User: The target is a DUF1284 domain-containing protein from a Candidatus Bathyarchaeota archaeon.

Target sequence: MATLKLTNARRARLKAEVSSLRLRGHHLICLNFLKEAFGPRFTELLEDMRKRALSGEEIEVIEGPDEICYACPFFRAGRCLYEEEVADMDRSALEILGLRVGDKVLMEHVRAVLRQKPEELRDFCSDCEFLSTCQPEVEKFLGT

Starting nanobody, numbered sequentially along the chain: EVQLVESGGGLVQAGGSLRLSCVASGITFSSKLMAWYRQPPGNERDWVATIKRDVTAYADSVKGRFTVSRDNAKNTLYLQMNSLEPEDTATYYCWDGKHAIWGQGTLVTVSS

The predicted pose of the binder on its target:
């Protein structure tokens, strides 16, 4: 289906449905807290996606790489160089959140769950290589 | 107390080379994520290079000219800078993502 002839209203509605966010497990958590990484282009991507998520755009939980991964400097030849490690992080994140691949969720729900599980959130972040960047945001989020 | 100390900066002519060092104290470097950033005069801090285990990544502006490496036995991170251009003039900072610290920086000035 190369071309659809639609009214502007139908086109806008269809575009919104097709442009739903798709995030792997640990990005459901980390998008809330990672303010910057790897230079301005990657940081702008994070800001844009965070804004979409916080504005109430529906998120599909996926397995494997997402748009953030495609922009990451460690994503090479169609894969993450650390996919095994990152997939373990995804599994841990989804367990904390009580979610599964294929679920549809709002970031508001994700944030509500994380506020009820402060120790689990801190433990999830404790061995992360971006801890120094994220920890102030996590503590601000938790009200400490 | 954890500290990162950068050194090796200075004045160099365009086309020249410098090797920066970052020595950590109060921690032992690991295979964890370390990076170099730079702040040109009057500008924001920019990402330069990252190393995680034995894999490296570089900003487009330095790719092919700069090389990041580490020597865990000496607890030291390195940045080899070749084919320097005036646009590389900046204060260079070592960064350790886990420990929320930045060093004092080392100034590199590249003259035309």
């Amino acid at each position: 289906m190369a071309t659809l002839k639609l009214t502007n209203a139908r086109r806008a509605r269809l575009k919104a449905e097709v442009s739903s966010l798709r995030l792997r497990g640990h990005h459901l958590i980390c998008l809330n807290f990672l303010k910057e990484a790897f230079g301005p282009r990657f940081t702008e991507l994070l800001e844009d996606m965070r804004k979409r998520a916080l504005s109430g755009e529906e998120i599909e939980v996926i397995e494997g790489p997402d748009e953030i991964c495609y922009a990451c400097p460690f994503f090479r030849a169609g894969r993450c160089l650390y996919e095994e490690e990152v997939a373990d992080m995804d599994r841990s994140a989804l367990e904390i959140l009580g979610l599964r691949v294929g679920d549809k969720v709002l970031m508001e729900h994700v944030r509500a769950v994380l506020r009820q599980k402060p120790e689990e959130l801190r433990d999830f972040c404790s061995d992360c290589e971006f801890l120094s960047t994220c920890q102030p945001e996590v503590e601000k989020f938790l009200g400490t | 107390e954890v500290q990162l100390v950068e050194s090796g900066g200075g004045l160099v002519q365009a086309g020249g080379s410098l090797r920066l060092s970052c020595v950590a104290s109060g921690i032992t470097f690991s295979s964890k994520l370390m990076a170099w950033y730079r702040q040109p005069p009057g500008n924001e801090r920019d990402w330069v290079a990252t190393i995680k285990r034995d894999v490296t990544a570089y900003a487009d502006s330095v790719k092919g000219r700069f090389t990041v490496s580490r020597d865990n036995a000496k607890n030291t991170l390195y940045l080899q800078m070749n084919s320097l251009e005036p646009e590389d003039t900046a204060t260079y900072y070592c960064w350790d993502g886990k420990h929320a610290i930045w060093g004092q920086g080392t100034l590199v000035t590249v003259s035309s």

All structures and binding changes here are computed predictions, not observations.

In the first trial, is binding preserved, improved or reduced by K to N at position 98 of the nanobody?

Model: Reduced, the model predicts. This mutation replaces a long, positive side chain in CDR3 with a short, neutral amide. Neither version is placed reliably on the target, so no contact can explain the drop. The starting sequence remains the current lead.

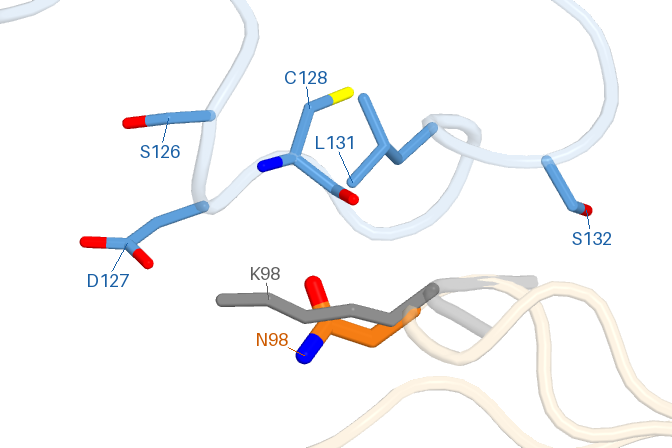
K to N at position 98 near target S126, D127, C128, L131 and S132, with the old side chain gray, the new one orange and target residues blue. The close-ups each come from a single predicted structure, whose polar contacts are dashed; some don't hold up in repeat predictions, and the text doesn't count them.

User: How would you categorise A to N at position 100?

Model: As affinity-reducing in the prediction. This CDR3 site gains a group able to form hydrogen bonds, but the docking remains too uncertain to identify a partner.

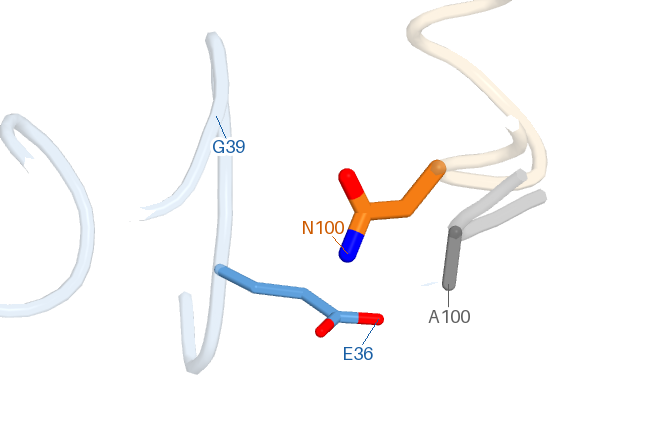
A to N at position 100 near target E36 and G39, with the old binder overlaid on the new pose.

User: What is the expected effect of K to F at position 52?

Model: It is expected to diminish binding. An aromatic ring replaces a positive charge in CDR2, and the binding mode is still unresolved.

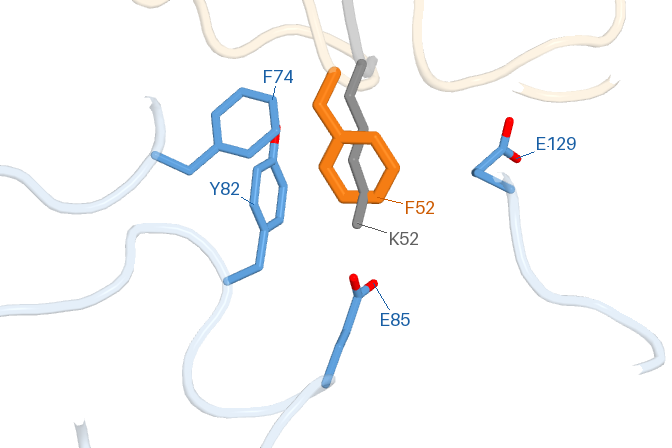
K to F at position 52, with target F74, Y82, E85 and E129.

User: Would K to P at position 52 make the nanobody bind any differently from the current lead?

Model: Yes, more weakly, by prediction. Proline removes the charge and constrains the backbone, though without a dependable placement neither change can be singled out.

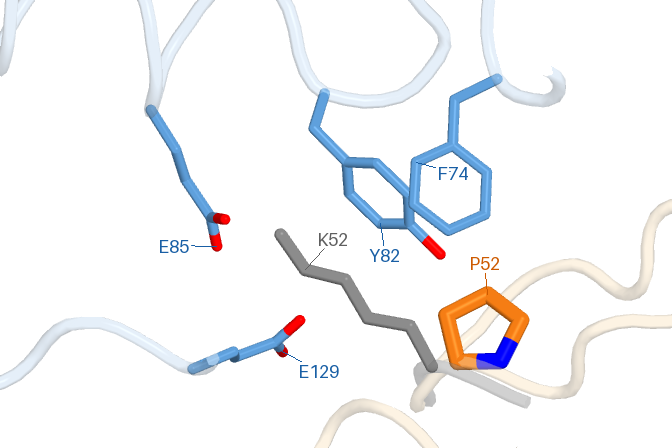
K to P at position 52, with target F74, Y82, E85 and E129.

User: Does A to Q at position 100 preserve, improve or reduce binding?

Model: It reduces predicted binding. Glutamine carries the same amide as asparagine on a longer arm, and it too leaves the docking unsettled.

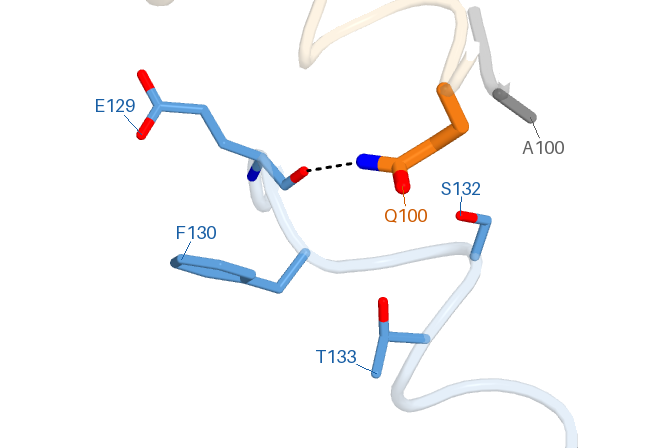
A to Q at position 100 near target E129, F130, S132 and T133, with the old binder overlaid on the new pose.

User: Which category fits K to Q at position 52?

Model: Affinity-reducing, as computed. Glutamine is polar and flexible but uncharged. Phenylalanine, proline and glutamine all do worse than lysine, which suggests the positive charge matters, although there is no trustworthy structure to confirm it.

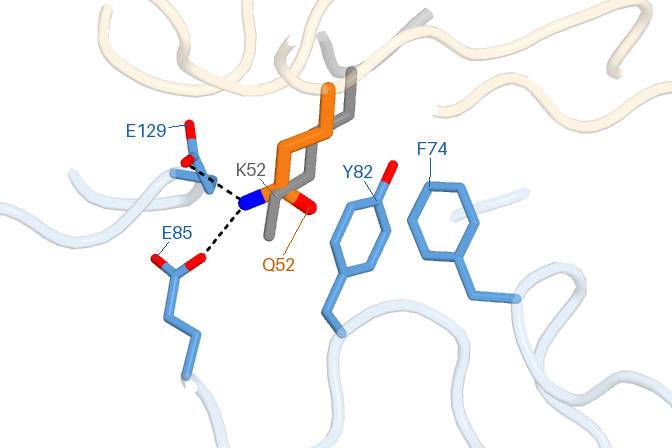
K to Q at position 52, with target F74, Y82, E85 and E129.

User: In short, what should V to I at position 55 do?

Model: It is expected to weaken binding. The CDR2 side chain grows only a little, and the placement is too uncertain to say why that hurts. The current lead is still the starting sequence.

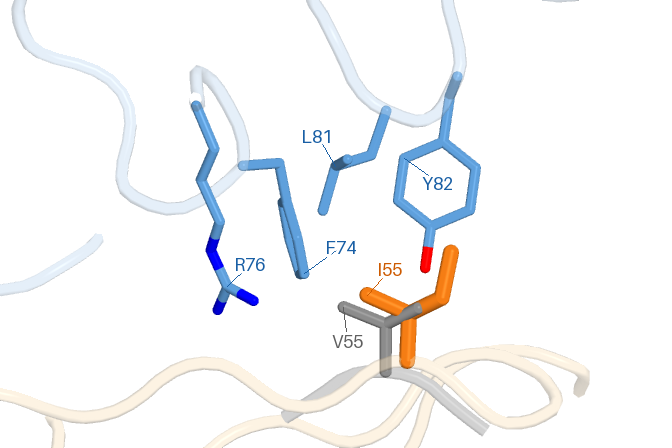
V to I at position 55, with target F74, R76, L81 and Y82.

User: Would T to F at position 50 change how the nanobody binds?

Model: Yes, it is predicted to bind more strongly, and it now settles into a credible pose. In place of a small, polar threonine, the CDR2 phenylalanine rests against target F38, P73 and F74. Aromatic rings and proline offer good nonpolar surfaces for another ring, so F50 probably acts as an anchor. This becomes the current lead.

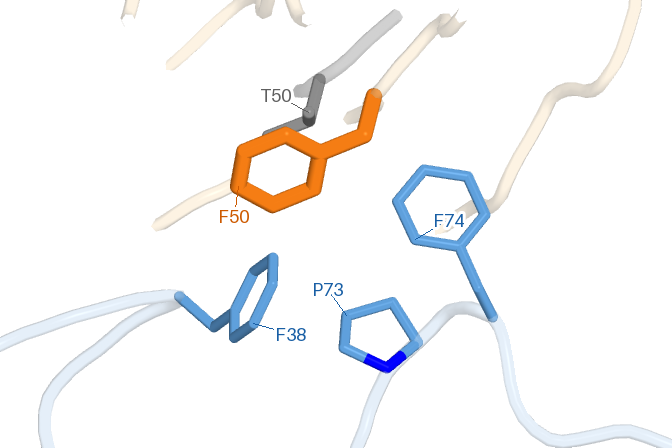
T to F at position 50, with target F38, P73 and F74.

User: Is binding preserved, improved or reduced by A to V at position 57?

Model: Improved, according to the model. Both side chains at this CDR2 site touch target P73 and F74, but valine may fill the space against them better.

Other contacts shift too. The nanobody's framework Y37 gains a hydrogen bond to the backbone of target F38, and its K52 meets target F74. Meanwhile, its V55 leaves F74, its T56 loses a backbone hydrogen bond to target R76, and its K63 comes near that like-charged arginine. V57 joins the current lead.

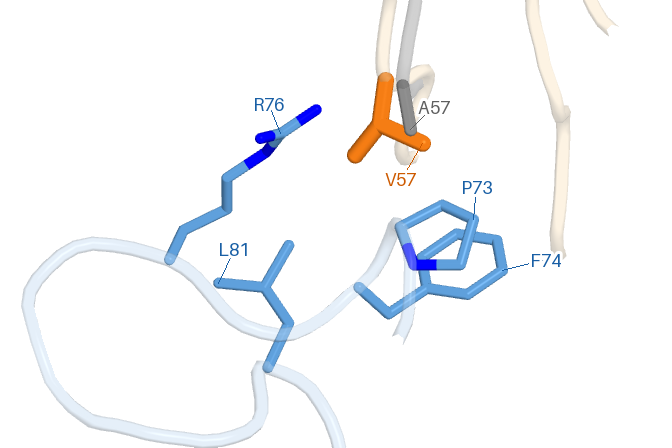
A to V at position 57, with target P73, F74, R76 and L81.

User: How would you classify L to I at position 33, F to W at position 50 and K to R at position 98 together?

Model: As strongly affinity-reducing in the prediction. In CDR1, L33 touches target F74, E129 and F130, whereas I33 no longer reaches F130. W50 keeps target F38 and F74 but exchanges P73 for F130. K98's backbone hydrogen bond to target S132 gives way to a bond from R98 to the backbone of target S126. The nanobody's Y37 also loses both its packing and its hydrogen bond with F38.

The bulkier tryptophan or the differently branched isoleucine may disturb the fit around the target's rings, but no mutation can be blamed individually. None is kept.

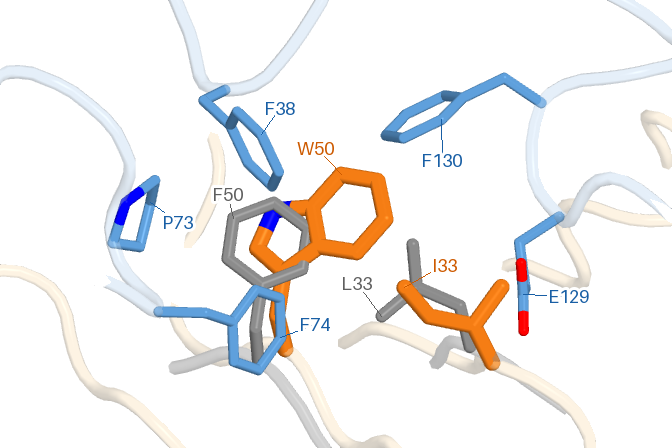
F to W at position 50 and L to I at position 33, with target F38, P73, F74, E129 and F130.

User: What effect is expected from G to T at position 97?

Model: Weaker predicted binding. The CDR3 glycine only grazes target E129 and S132. Threonine makes contact with target F130, but the nanobody's K52 stops packing against E129. The loop may need glycine's small size or backbone freedom, so G97 stays.

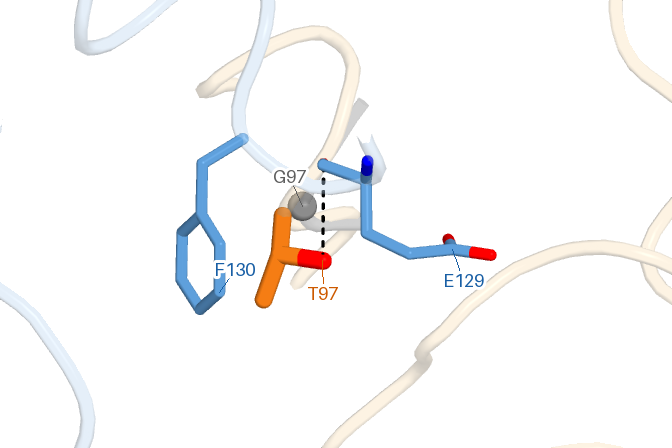
G to T at position 97, with target E129 and F130.

User: Would A to D at position 100 bind any differently from the current lead?

Model: Yes, more strongly in the model. Alanine simply lies against target S132, while aspartate forms a hydrogen bond with target T133. A carboxylate is a good acceptor for a threonine hydroxyl, which may outweigh the loss of packing between the nanobody's K52 and target E129.

Asparagine and glutamine were tried here before the nanobody had a settled pose, so they don't show that the charge is essential. D100 is carried forward.

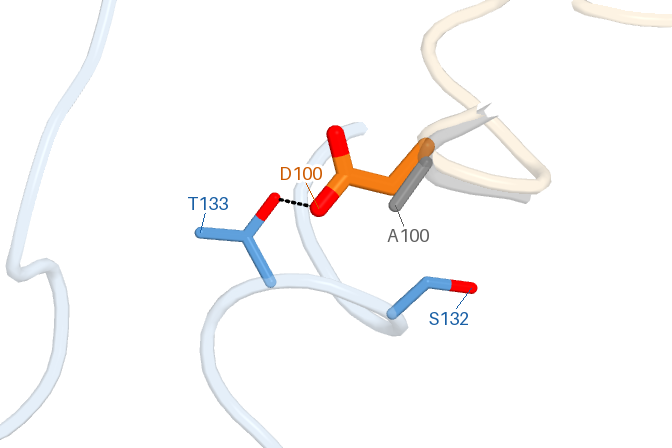
A to D at position 100, with target S132 and T133.

User: With D100 in place, does G to T at position 97 preserve, improve or reduce binding?

Model: Predicted binding is reduced again. Where glycine just brushes target E129, threonine hydrogen-bonds to its backbone and touches target F130. The nanobody's L33 also gains a backbone hydrogen bond to E129, and its K98 comes against E129 and target L131.

However, its D100 loses the bond to T133 and its Y37 no longer rests on F38. In both backgrounds, threonine seems to make new contacts at the expense of existing ones. The current lead keeps glycine.

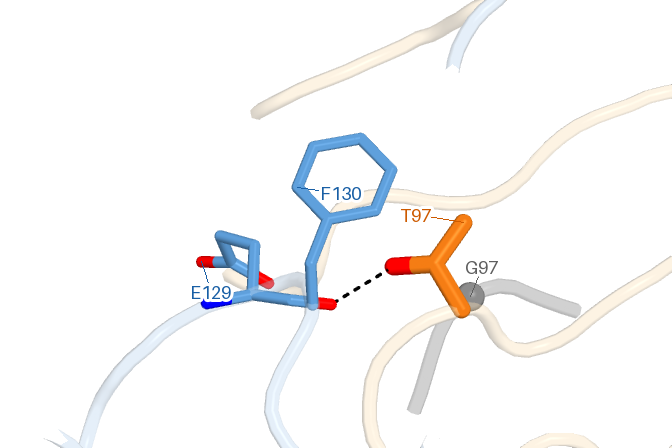
G to T at position 97 in the D100 background, with target E129 and F130.

User: And how would you categorise R to K at position 53?

Model: As about affinity-neutral, by prediction. In CDR2, R53 lies against target Y82 and forms salt bridges with target E85 and E129. Lysine retains only the bridge to E85, suggesting that the other contacts add little from this position. The current lead is unchanged.

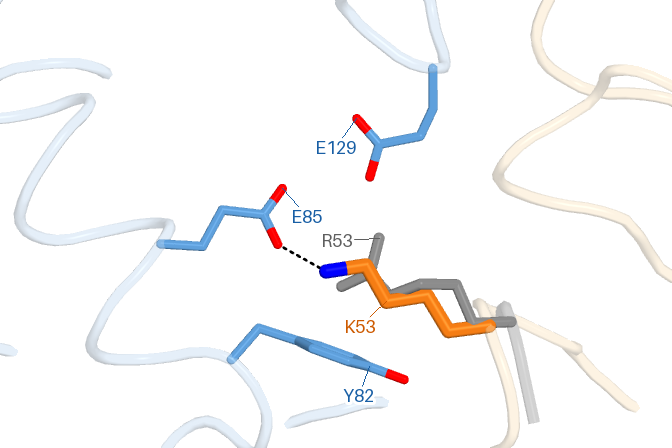
R to K at position 53, with target Y82, E85 and E129.

User: What is the expected effect of combining L to M at position 33, F to Y at position 50 and K to R at position 52?

Model: The combination is expected to enhance binding. M33 keeps leucine's contacts with target F74, E129 and F130. Y50 stays against target F38 and F74 but gives up P73. Like lysine, R52 touches target F74 and Y82, makes a backbone hydrogen bond to Y82 and forms a salt bridge with E129. It also packs against E129 and adds a salt bridge to target E85. The nanobody's Y37 trades its packing on F38 for a hydrogen bond to the backbone of target G39.

Arginine's broad, charged tip suits a site between glutamates, in line with the poor showing of uncharged residues there. Still, the mutations come together, so the credit cannot be divided. All are kept.

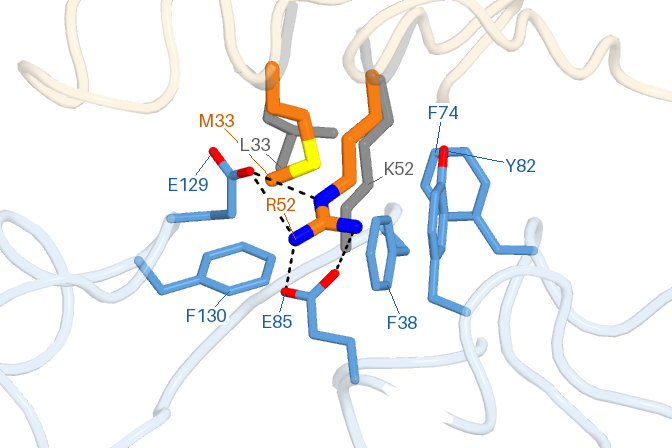
K to R at position 52 and L to M at position 33, with target F38, F74, Y82, E85, E129 and F130.

User: Which design is best overall?

Model: That last one, with M33, Y50, R52, V57 and D100. Its interface is modelled with confidence, and its predicted binding is far better than the starting nanobody's.

Final sequence: EVQLVESGGGLVQAGGSLRLSCVASGITFSSKMMAWYRQPPGNERDWVAYIRRDVTVYADSVKGRFTVSRDNAKNTLYLQMNSLEPEDTATYYCWDGKHDIWGQGTLVTVSS

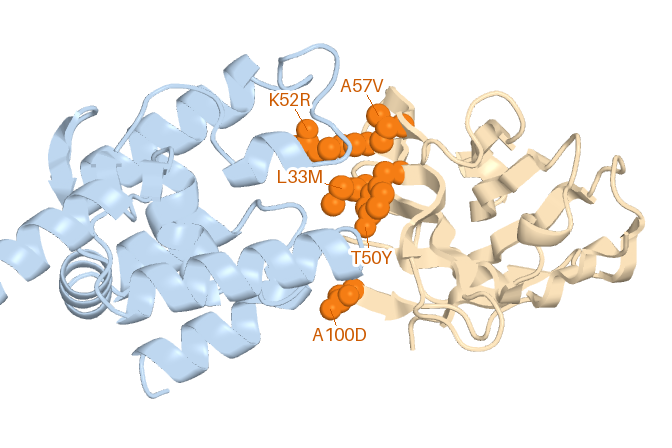
The whole final complex, with the target pale blue, the nanobody pale orange and side chains that differ from the start as orange spheres.

User: What does this target want from a binder?

Model: The predictions favor nonpolar cover for the target's F38, P73, F74 and F130. The nanobody provides it with phenylalanine or tyrosine at 50, valine at 57 and leucine or methionine at 33, supported by W47 and W95. Its framework Y37 hydrogen-bonds to the backbone of target F38 and G39.

They also favor positive side chains at nanobody positions 52 and 53, facing target E85 and E129, with either arginine or lysine serving at 53. In CDR3, they favor glycine at 97, lysine at 98 near target S132, and aspartate at 100 to bond with target T133.

They argue against removing the charge at 52, putting threonine at 97, or combining I33, W50 and R98. The evidence against uncharged residues at 52, and against N98, I55 and amides at 100, is less firm because it comes from designs with uncertain placement.